The binder covered a patch on a response regulator transcription factor from Devosia, possibly a single domain of the protein. The patch consisted of a helix with exposed hydrophobic side chains, a neighbouring loop and the start of another helix, with acidic residues around its edges.

Target sequence: MKMAPKCALETLKSPYMTIALVDDHPIFLEGLKELLSSEAPFQIVGEADSAAAFVELIAATTPDLAIVDLSMPGDVFDAINRLASSTKIVVYTAYCSTETAVRALEAGAVGFVLKTSPYEELLEAIDAVCSGQFFVTKQYASSVTAALREQSQSDALFTPTRFTSRELAIVAHLLRGYTNRQIANQLQLSERIVKYNMTHIMAKLKARSRLEVAISVRRHEQALKGNPARSACN

Starting binder sequence: SEEERRLVRGLNDFGRAQRGNIREAEEAARRAKDGKERKELERIVKQRKKFLRVMKNAYERAMRKAKRERKAREAQ

Predicted starting complex, target first:
Amino acid sequence: MKMAPKCALETLKSPYMTIALVDDHPIFLEGLKELLSSEAPFQIVGEADSAAAFVELIAATTPDLAIVDLSMPGDVFDAINRLASSTKIVVYTAYCSTETAVRALEAGAVGFVLKTSPYEELLEAIDAVCSGQFFVTKQYASSVTAALREQSQSDALFTPTRFTSRELAIVAHLLRGYTNRQIANQLQLSERIVKYNMTHIMAKLKARSRLEVAISVRRHEQALKGNPARSACN
Amino acid sequence: SEEERRLVRGLNDFGRAQRGNIREAEEAARRAKDGKERKELERIVKQRKKFLRVMKNAYERAMRKAKRERKAREAQ
Repeated sequence: MKMAPKCALETLKSPYMTIALVDDHPIFLEGLKELLSSEAPFQIVGEADSAAAFVELIAATTPDLAIVDLSMPGDVFDAINRLASSTKIVVYTAYCSTETAVRALEAGAVGFVLKTSPYEELLEAIDAVCSGQFFVTKQYASSVTAALREQSQSDALFTPTRFTSRELAIVAHLLRGYTNRQIANQLQLSERIVKYNMTHIMAKLKARSRLEVAISVRRHEQALKGNPARSACN
Repeated sequence: SEEERRLVRGLNDFGRAQRGNIREAEEAARRAKDGKERKELERIVKQRKKFLRVMKNAYERAMRKAKRERKAREAQ
């Protein structure tokens, strides 16, 4: 073996998290790179400064997570929507608008954190989204909840918090046309585990087939632009 | 320029927010009732101070680079 044993930090079965940083302000790229690189288990695998570069970076590096600013050249929301099935996206931005937060979540982001928030809130967001949860900065949580509630009257069956990160990864590969065996290979799972998770995904979507899963996710993506369902308790 | 002034104001707003976050944690640490809580809050204070310091240093490096590049263009 030409490198350190597999338990070394750069290889893999360890809990290293690969992170892409996407921001056109060099200050945030340089500063976050320094901060996150000094803390295990983070590894910065690349940087991008536009929506187009973001798409290319994710394709080239397949990171576990992207930390993405919204104030960049190009259609960042479209890029988020295209890439959300391939990587977990945490928006990290200076915007102070509930509409912007809702729009980012509707595009497929799983976290939304303000640059004015304390640093540990970004770390909390990273931890939450890697555990399969959604995270919204506390400053906006109540207003985002209110906005989602106003929209959820049309579809209360599907909520973003119902899928684990494993289930989201399986759905992402399903949408690209992968078979269960190919998904198992990509995610380093047994085919039996993929089938088990597919059954859970089907139950959550009330789908009876893989085709119905794909249709349901695409229909829900359209509803998410106006109605990411949150809660049926009223 | 107006664009440059807006960027500087945005960076100052970031610094003001982070100094407020630091002060908040410092006040909480002073009010802590036991040593475990105080130690955790003091760790948070150090982390928030490190965050601001690293970002300020990154800003200063970017400004020095921009100044050098402007001088190089003017020398041509």

All structures and outcomes here are model predictions, and none has been checked by experiment.

The binder used two helices. From helix 1, Phe14 lay against target Phe28, while Gln18 and Asn21 hydrogen-bonded to the backbone of the target's Lys115–Ser117 loop. From helix 2, Phe51, Val54 and Met55 covered the target surface around Gly31 and Leu35, flanked by salt bridges from Arg48 and Arg61. Each step mutated the best design so far, called the parent.

## Step 1: positions 14, 51 and 54

Phe14Asn + Phe51Tyr + Val54Ile was predicted to be severely damaging. The variant could not be placed reliably on the target, so its contacts were unknown. In the parent, Phe14 covered target Phe28, Phe51 met target Leu35 and Tyr119, and Val54 lay over target Gly31, Glu34 and Leu35. Added polarity or bulk at these hydrophobic contacts could have been responsible.

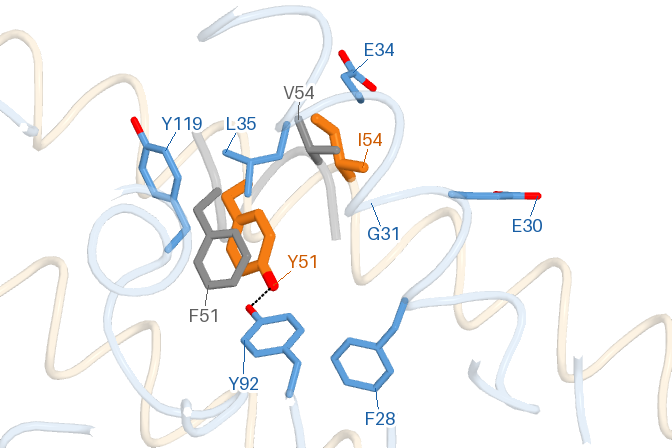
Phe51Tyr and Val54Ile near target Gly31, Leu35 and Tyr119, with old side chains gray, new ones orange and target residues blue. The close-ups each come from a single predicted structure, whose polar contacts are dashed; the text follows the consensus of the predictions, so the two can differ.

## Step 2: positions 17 and 54

With Ala17Val + Val54Pro, predicted binding was greatly reduced, and no dependable binding mode emerged. Ala17 had rested on target Thr116, where a branched side chain may not have fitted. Proline lacks the backbone NH needed for helical hydrogen bonding, so it may also have distorted helix 2.

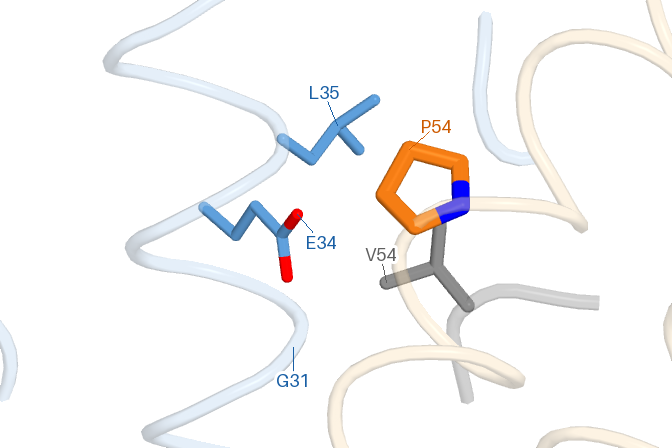
Val54Pro beside target Gly31, Glu34 and Leu35.

## Step 3: positions 17 and 55

Ala17Arg + Met55Tyr underperformed badly in silico, leaving the binder's position uncertain. Both mutations added bulk where the partners met: Ala17 had touched target Thr116, and Met55 target Phe28 and Gly31. Glycine lets an opposing helix approach closely, which may have left little room for a rigid ring.

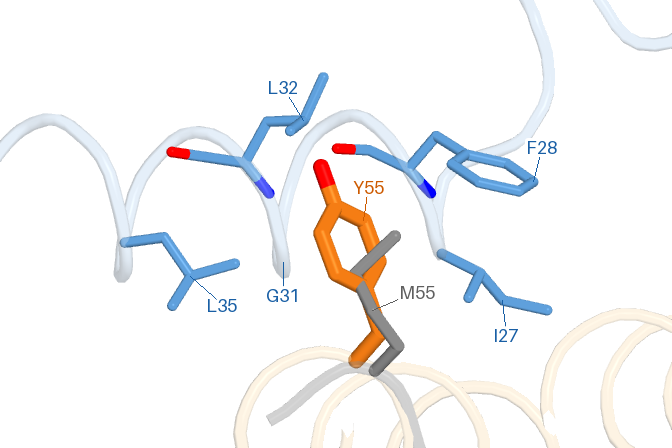
Met55Tyr, overlaid on the parent's pose, near target Phe28, Gly31 and Leu32.

## Step 4: positions 7, 48 and 51

Leu7Trp + Arg48Lys + Phe51Trp was predicted to be very harmful, and again no credible complex formed. Leu7 had made no consistent contact, whereas Arg48 had lain on target Pro118 and paired with target Glu120. Lysine kept the charge but lacked arginine's flat, hydrogen-bonding end, and tryptophan may have been too large beside target Leu35 and Tyr119.

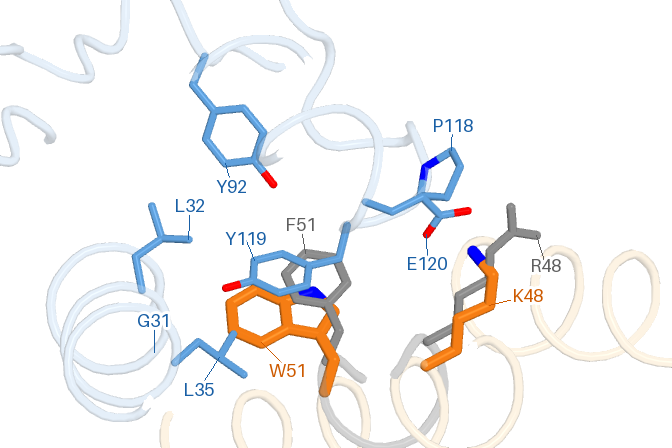
Phe51Trp and Arg48Lys, overlaid on the parent's pose, near target Leu35, Pro118, Tyr119 and Glu120.

## Step 5: positions 13, 47 and 62

Asp13Glu + Gln47Arg + Ala62Leu was predicted to be advantageous and became the new parent. Arg47 kept glutamine's contact with target Tyr119 and also reached target Leu123. Where Ala62 had only grazed target Ile27, Leu62 packed against both Pro26 and Ile27. Position 13 had no stable contact before or after. Longer side chains covering more hydrophobic surface at both ends of the patch probably explained the gain, though their shares could not be separated.

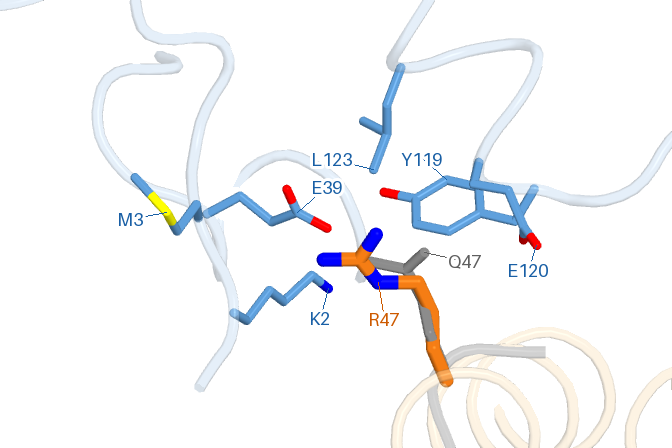
Gln47Arg near target Glu39, Tyr119, Glu120 and Leu123.

## Step 6: positions 47, 55 and 62

The modelled interface deteriorated sharply with Arg47Trp + Met55Trp + Leu62Trp. Trp47 kept target Tyr119 but exchanged Leu123 for Glu39. Trp55 kept target Phe28 while losing Gly31 and Leu32, and Trp62 lost target Pro26. Binder Lys50 also left target Leu35. The large rings covered less than the residues they replaced, suggesting that they held the helices apart.

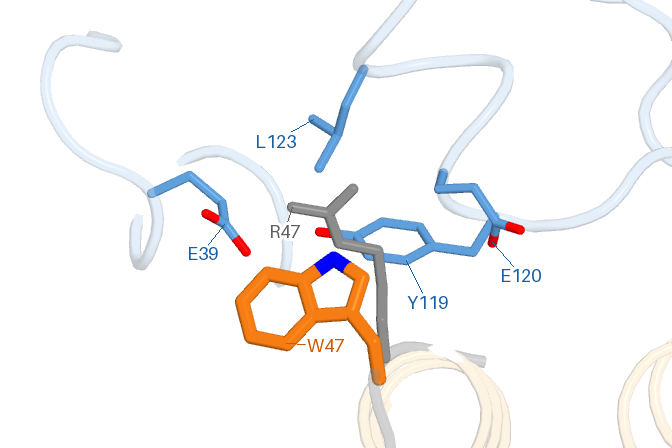
Arg47Trp, with the parent overlaid on the new pose, near target Glu39, Tyr119 and Leu123.

## Step 7: positions 51 and 54

Phe51Ile + Val54Ile greatly reduced predicted binding. Ile51 still met target Leu35 and Tyr119, but Ile54 lost valine's contact with target Gly31. Binder Met55 shifted from target Leu32 to Leu35, and binder Arg47 and Lys50 lost target Tyr119 and Leu35, respectively. Both replacements were hydrophobic, so shape was the likelier problem: even one extra carbon at position 54 may have disturbed the seating of helix 2.

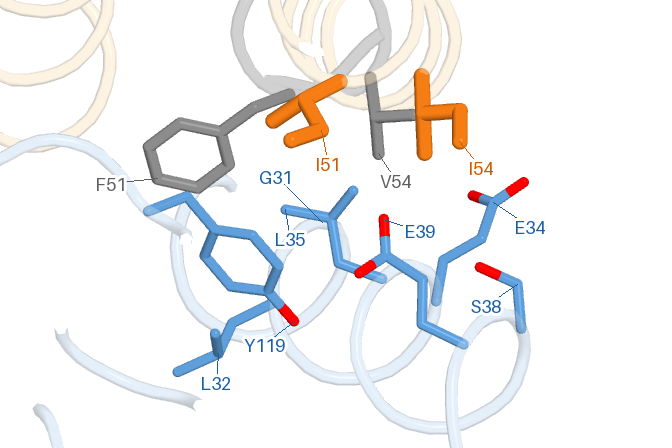
Val54Ile and Phe51Ile near target Gly31, Glu34, Leu35 and Tyr119.

## Step 8: positions 48, 55 and 58

Arg48Lys + Met55Pro + Ala58Phe was predicted to be highly damaging, with no trustworthy placement of the binder. Arginine's pairing with target Glu120 was altered, and proline replaced the methionine that had covered target Phe28, Gly31 and Leu32. Ala58 had lightly touched target Ile27, Glu30 and Gly31, where phenylalanine may have been crowded. Any of the three could have contributed.

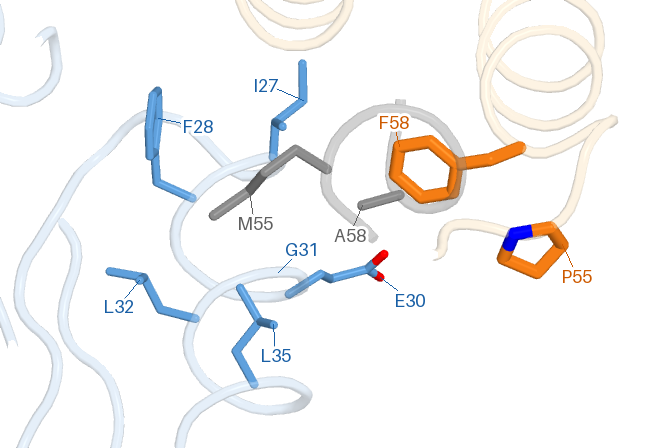
Met55Pro and Ala58Phe, overlaid on the parent's pose, near target Ile27, Phe28 and Gly31.

## Step 9: positions 8, 10 and 51

Val8Ala + Gly10Val + Phe51Met outperformed the parent in silico and was carried forward. Gly10 had offered no steady contact, whereas Val10 packed against target Ile27 and Phe28. Met51 preserved the contacts with target Leu35 and Tyr119, perhaps fitting more easily through its flexible, unbranched chain. Position 8 remained out of contact, and binder Arg47 gained a salt bridge to target Glu39. The new hydrophobic packing was a plausible source of the gain, but was not tested alone.

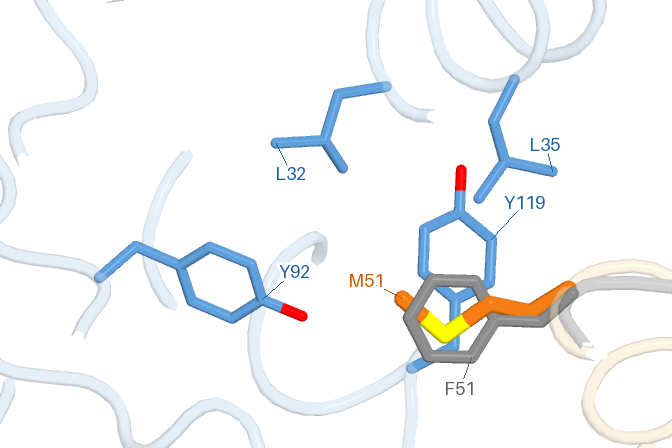
Phe51Met among target Leu32, Leu35, Tyr92 and Tyr119.

## Step 10: positions 7, 10 and 54

Leu7Gln + Val10Ile + Val54Leu was predicted to be strongly harmful. Gln7 added target His25 and Pro26 to leucine's contact with Ile27, but Ile10 abandoned target Ile27 and Phe28 for His25. Leu54 retained only target Leu35, losing Gly31 and Glu34. Both valine sites seemed to have little space for a longer side chain.

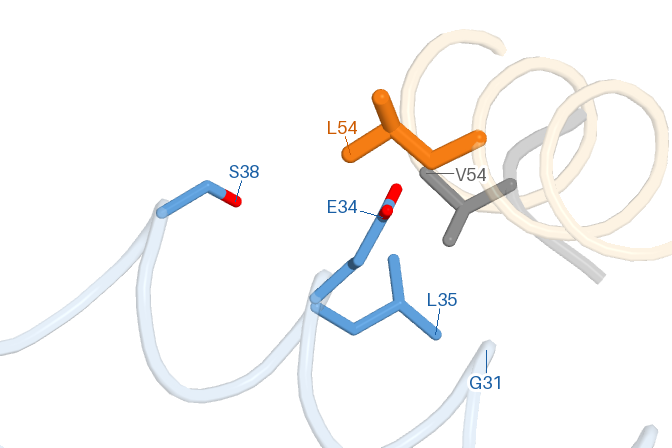
Val54Leu near target Gly31, Glu34, Leu35 and Ser38.

## Step 11: positions 7, 17 and 61

Predicted binding fell steeply with Leu7Gln + Ala17Thr + Arg61Lys. Gln7 again spread across target His25, Pro26 and Ile27, and Thr17 stayed on target Thr116. Arg61 had bridged target Glu30 and Glu34, but Lys61 held only Glu34. Binder Val10, although unchanged, moved from target Ile27 and Phe28 to His25, and binder Arg47 lost its salt bridge. A displaced helix 1 and poorer charge pairing may both have mattered.

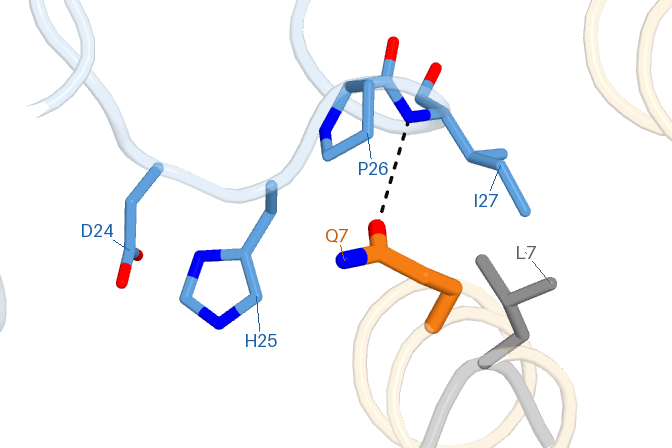
Leu7Gln beside target Asp24, His25, Pro26 and Ile27.

## Step 12: positions 11 and 44

The modelled interface improved with Leu11Trp + Ile44Lys, and this variant became the parent. Trp11, like the leucine before it, only brushed target Ile27. Lys44 packed against target Glu120, which isoleucine had scarcely reached. A positive charge probably suited this acidic edge, although no salt bridge appeared there and binder Arg47 lost its bridge to target Glu39. The contacts explained the gain only in part.

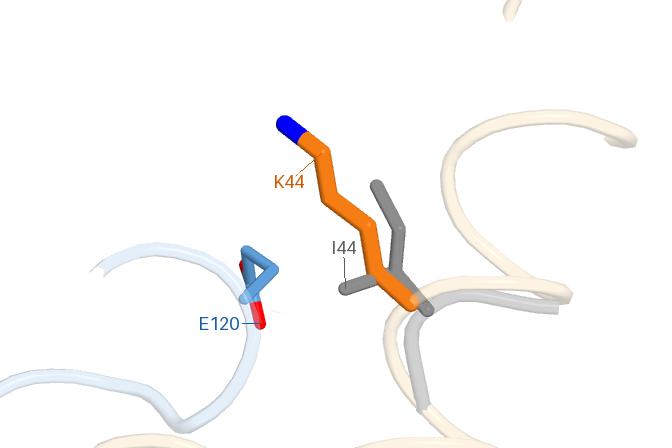
Ile44Lys next to target Glu120.

## Step 13: positions 11, 21 and 47

Trp11Tyr + Asn21Lys + Arg47Tyr underperformed the parent in silico. Tyr11 made fuller contact with target Ile27, and Tyr47 kept target Tyr119 while trading Leu123 for Glu120. Lys21 lost asparagine's hydrogen bond to the target Thr116 backbone and its packing on Pro118. Binder Arg6, Leu7 and Ala17 also lost contacts. A new salt bridge from binder Arg43 to target Glu120 apparently did not make up for this loosening of helix 1.

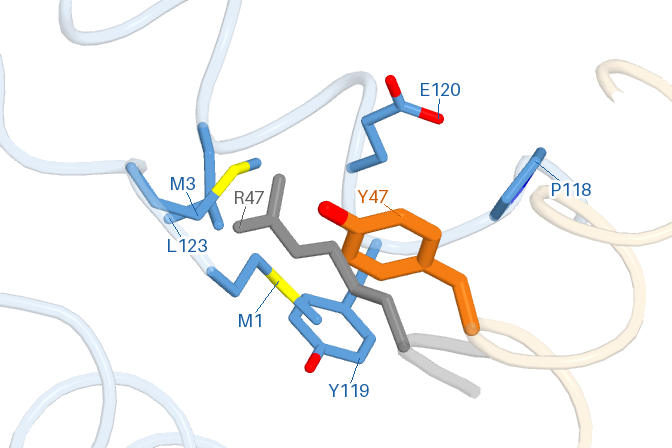
Arg47Tyr near target Pro118, Tyr119, Glu120 and Leu123.

## Step 14: positions 6, 18 and 47

Arg6Asn + Gln18Thr + Arg47Leu was predicted to be tolerated, with essentially no change, and the parent was retained. Asn6 lost arginine's salt bridge to target Asp24 and hydrogen bond to His25. Thr18 lost glutamine's bonds to the backbone of target Lys115 and Ser117, while Leu47 kept only target Tyr119. The contacts did not explain the neutral result. Exposed polar bonds compete with water, so these may have contributed little.

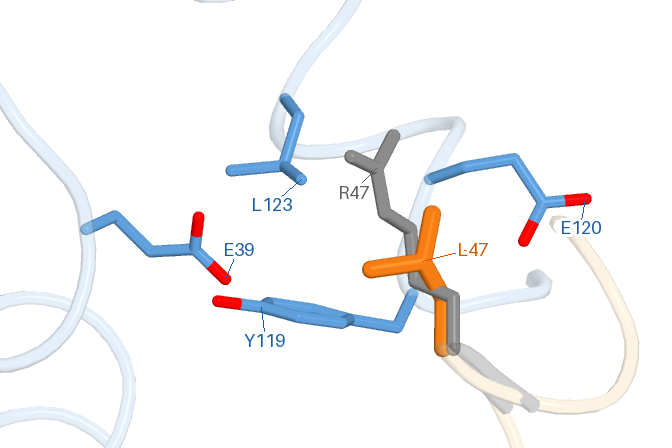
Arg47Leu near target Glu39, Tyr119, Glu120 and Leu123.

## Step 15: positions 21, 25 and 36

Asn21Lys + Ala25Val + Lys36Glu was predicted to be very damaging. Lys21 again made only glancing contact with target Thr116, and binder Arg6, Lys44 and Arg47 each lost an interaction. Positions 25 and 36 had no lasting target contact in either design. Losing asparagine's short, hydrogen-bonding amide was the most direct explanation, though the other mutations could have affected the binder's fold or charge.

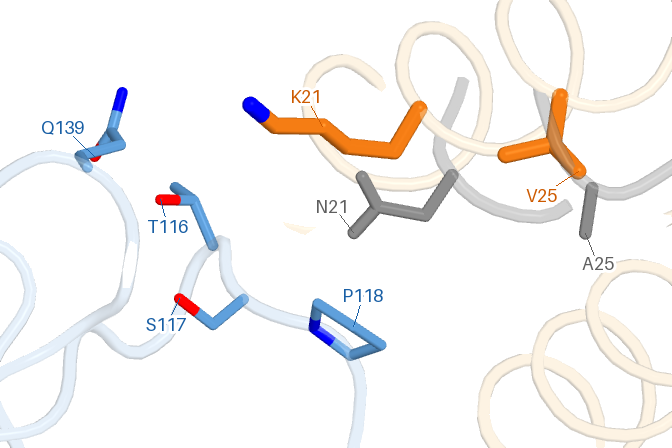
Asn21Lys and Ala25Val near target Thr116, Ser117 and Pro118.

## Step 16: positions 54 and 62

Val54Arg + Leu62Phe made the modelled interface deteriorate markedly. Arg54 lost valine's packing on target Gly31 and Leu35 and merely skimmed Glu34 and Ser38, forming no salt bridge. Phe62 kept target Pro26 and Glu30 but lost Ile27, as did binder Val10. A nearby opposite charge seemed unable to compensate for the loss of a compact hydrophobic fit.

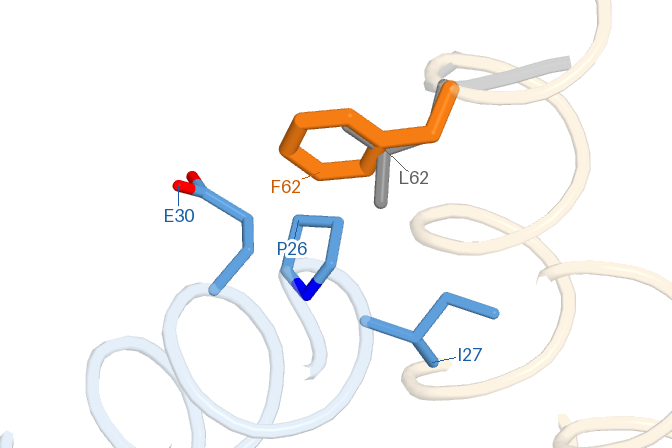
Leu62Phe beside target Pro26, Ile27 and Glu30.

## Step 17: positions 10, 18 and 48

Val10Leu + Gln18Phe + Arg48Gln fell far short of the parent in silico. Leu10 moved from target Ile27 and Phe28 to His25 and Pro26, echoing Ile10. Phe18 replaced backbone hydrogen bonds with packing on target Phe28, Lys115 and Thr116. Neutral Gln48 kept target Pro118 but lost the Glu120 salt bridge, and binder Arg6 lost its polar bonds. Since step 14 had tolerated losing the bonds from positions 6 and 18, added bulk or the missing charge at 48 seemed likelier causes.

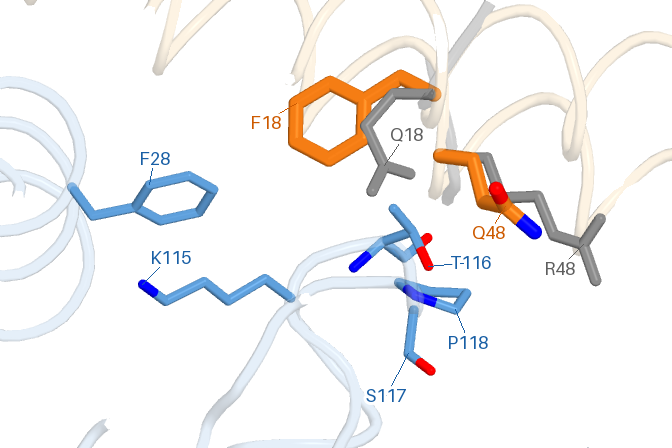
Gln18Phe and Arg48Gln, with the parent overlaid on the new pose, near target Phe28, Lys115, Thr116 and Pro118.

## Step 18: positions 14 and 21

Phe14Tyr + Asn21Lys reduced predicted binding substantially. Tyr14 still lay against target Phe28, but Lys21 once more lost the hydrogen bond to target Thr116 and the contact with Pro118. Binder Ala17 also left Thr116. Every variant containing Lys21 underperformed, which implicated that mutation, although a cost from tyrosine's hydroxyl could not be excluded.

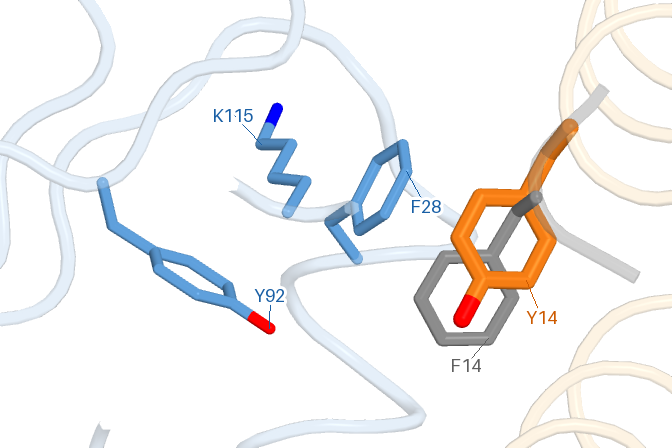
Phe14Tyr near target Phe28, Tyr92 and Lys115.

## The resulting design

The best design came from step 12 and carried Val8Ala + Gly10Val + Leu11Trp + Asp13Glu + Ile44Lys + Gln47Arg + Phe51Met + Ala62Leu. It greatly outperformed the starting binder in silico, and its interface was predicted with confidence.

Final binder sequence: SEEERRLARVWNEFGRAQRGNIREAEEAARRAKDGKERKELERKVKRRKKMLRVMKNAYERLMRKAKRERKAREAQ

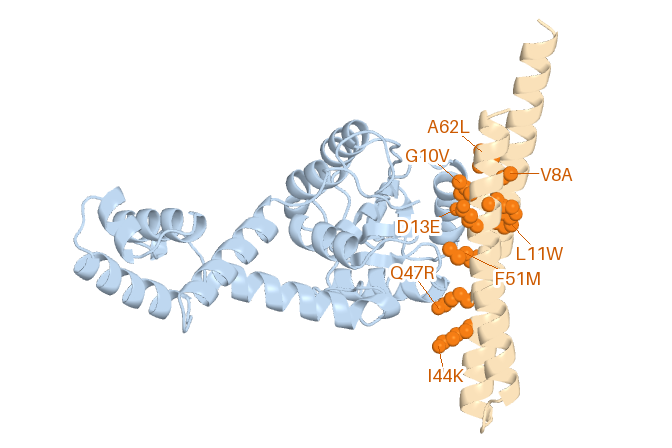
The final complex, with the target pale blue, the binder pale orange and side chains that differ from the start shown as orange spheres.

## What this target wanted from a binder

The predictions favored closely fitted hydrophobic side chains over target Ile27, Phe28, Gly31 and Leu35. On the binder, that meant compact valines at 10 and 54, phenylalanine at 14, flexible methionines at 51 and 55, leucine at 62 and small alanines at 17 and 58.

Around this core, they favored binder Asn21 against the target Thr116 backbone, Arg48 and Lys44 beside target Glu120, and Arg61 spanning target Glu30 and Glu34. Arginine at 47 covered target Tyr119 and Leu123, although leucine there was tolerated along with the loss of the polar bonds from binder positions 6 and 18.

The changes to avoid, on these predictions, were enlarging binder positions 10, 17 or 54, adding bulky rings along the contact face of helix 2, placing proline within that helix, putting lysine at 21 and replacing Arg48 or Arg61. Because mutations always came in groups, these preferences were inferences, firmest where the same pattern recurred.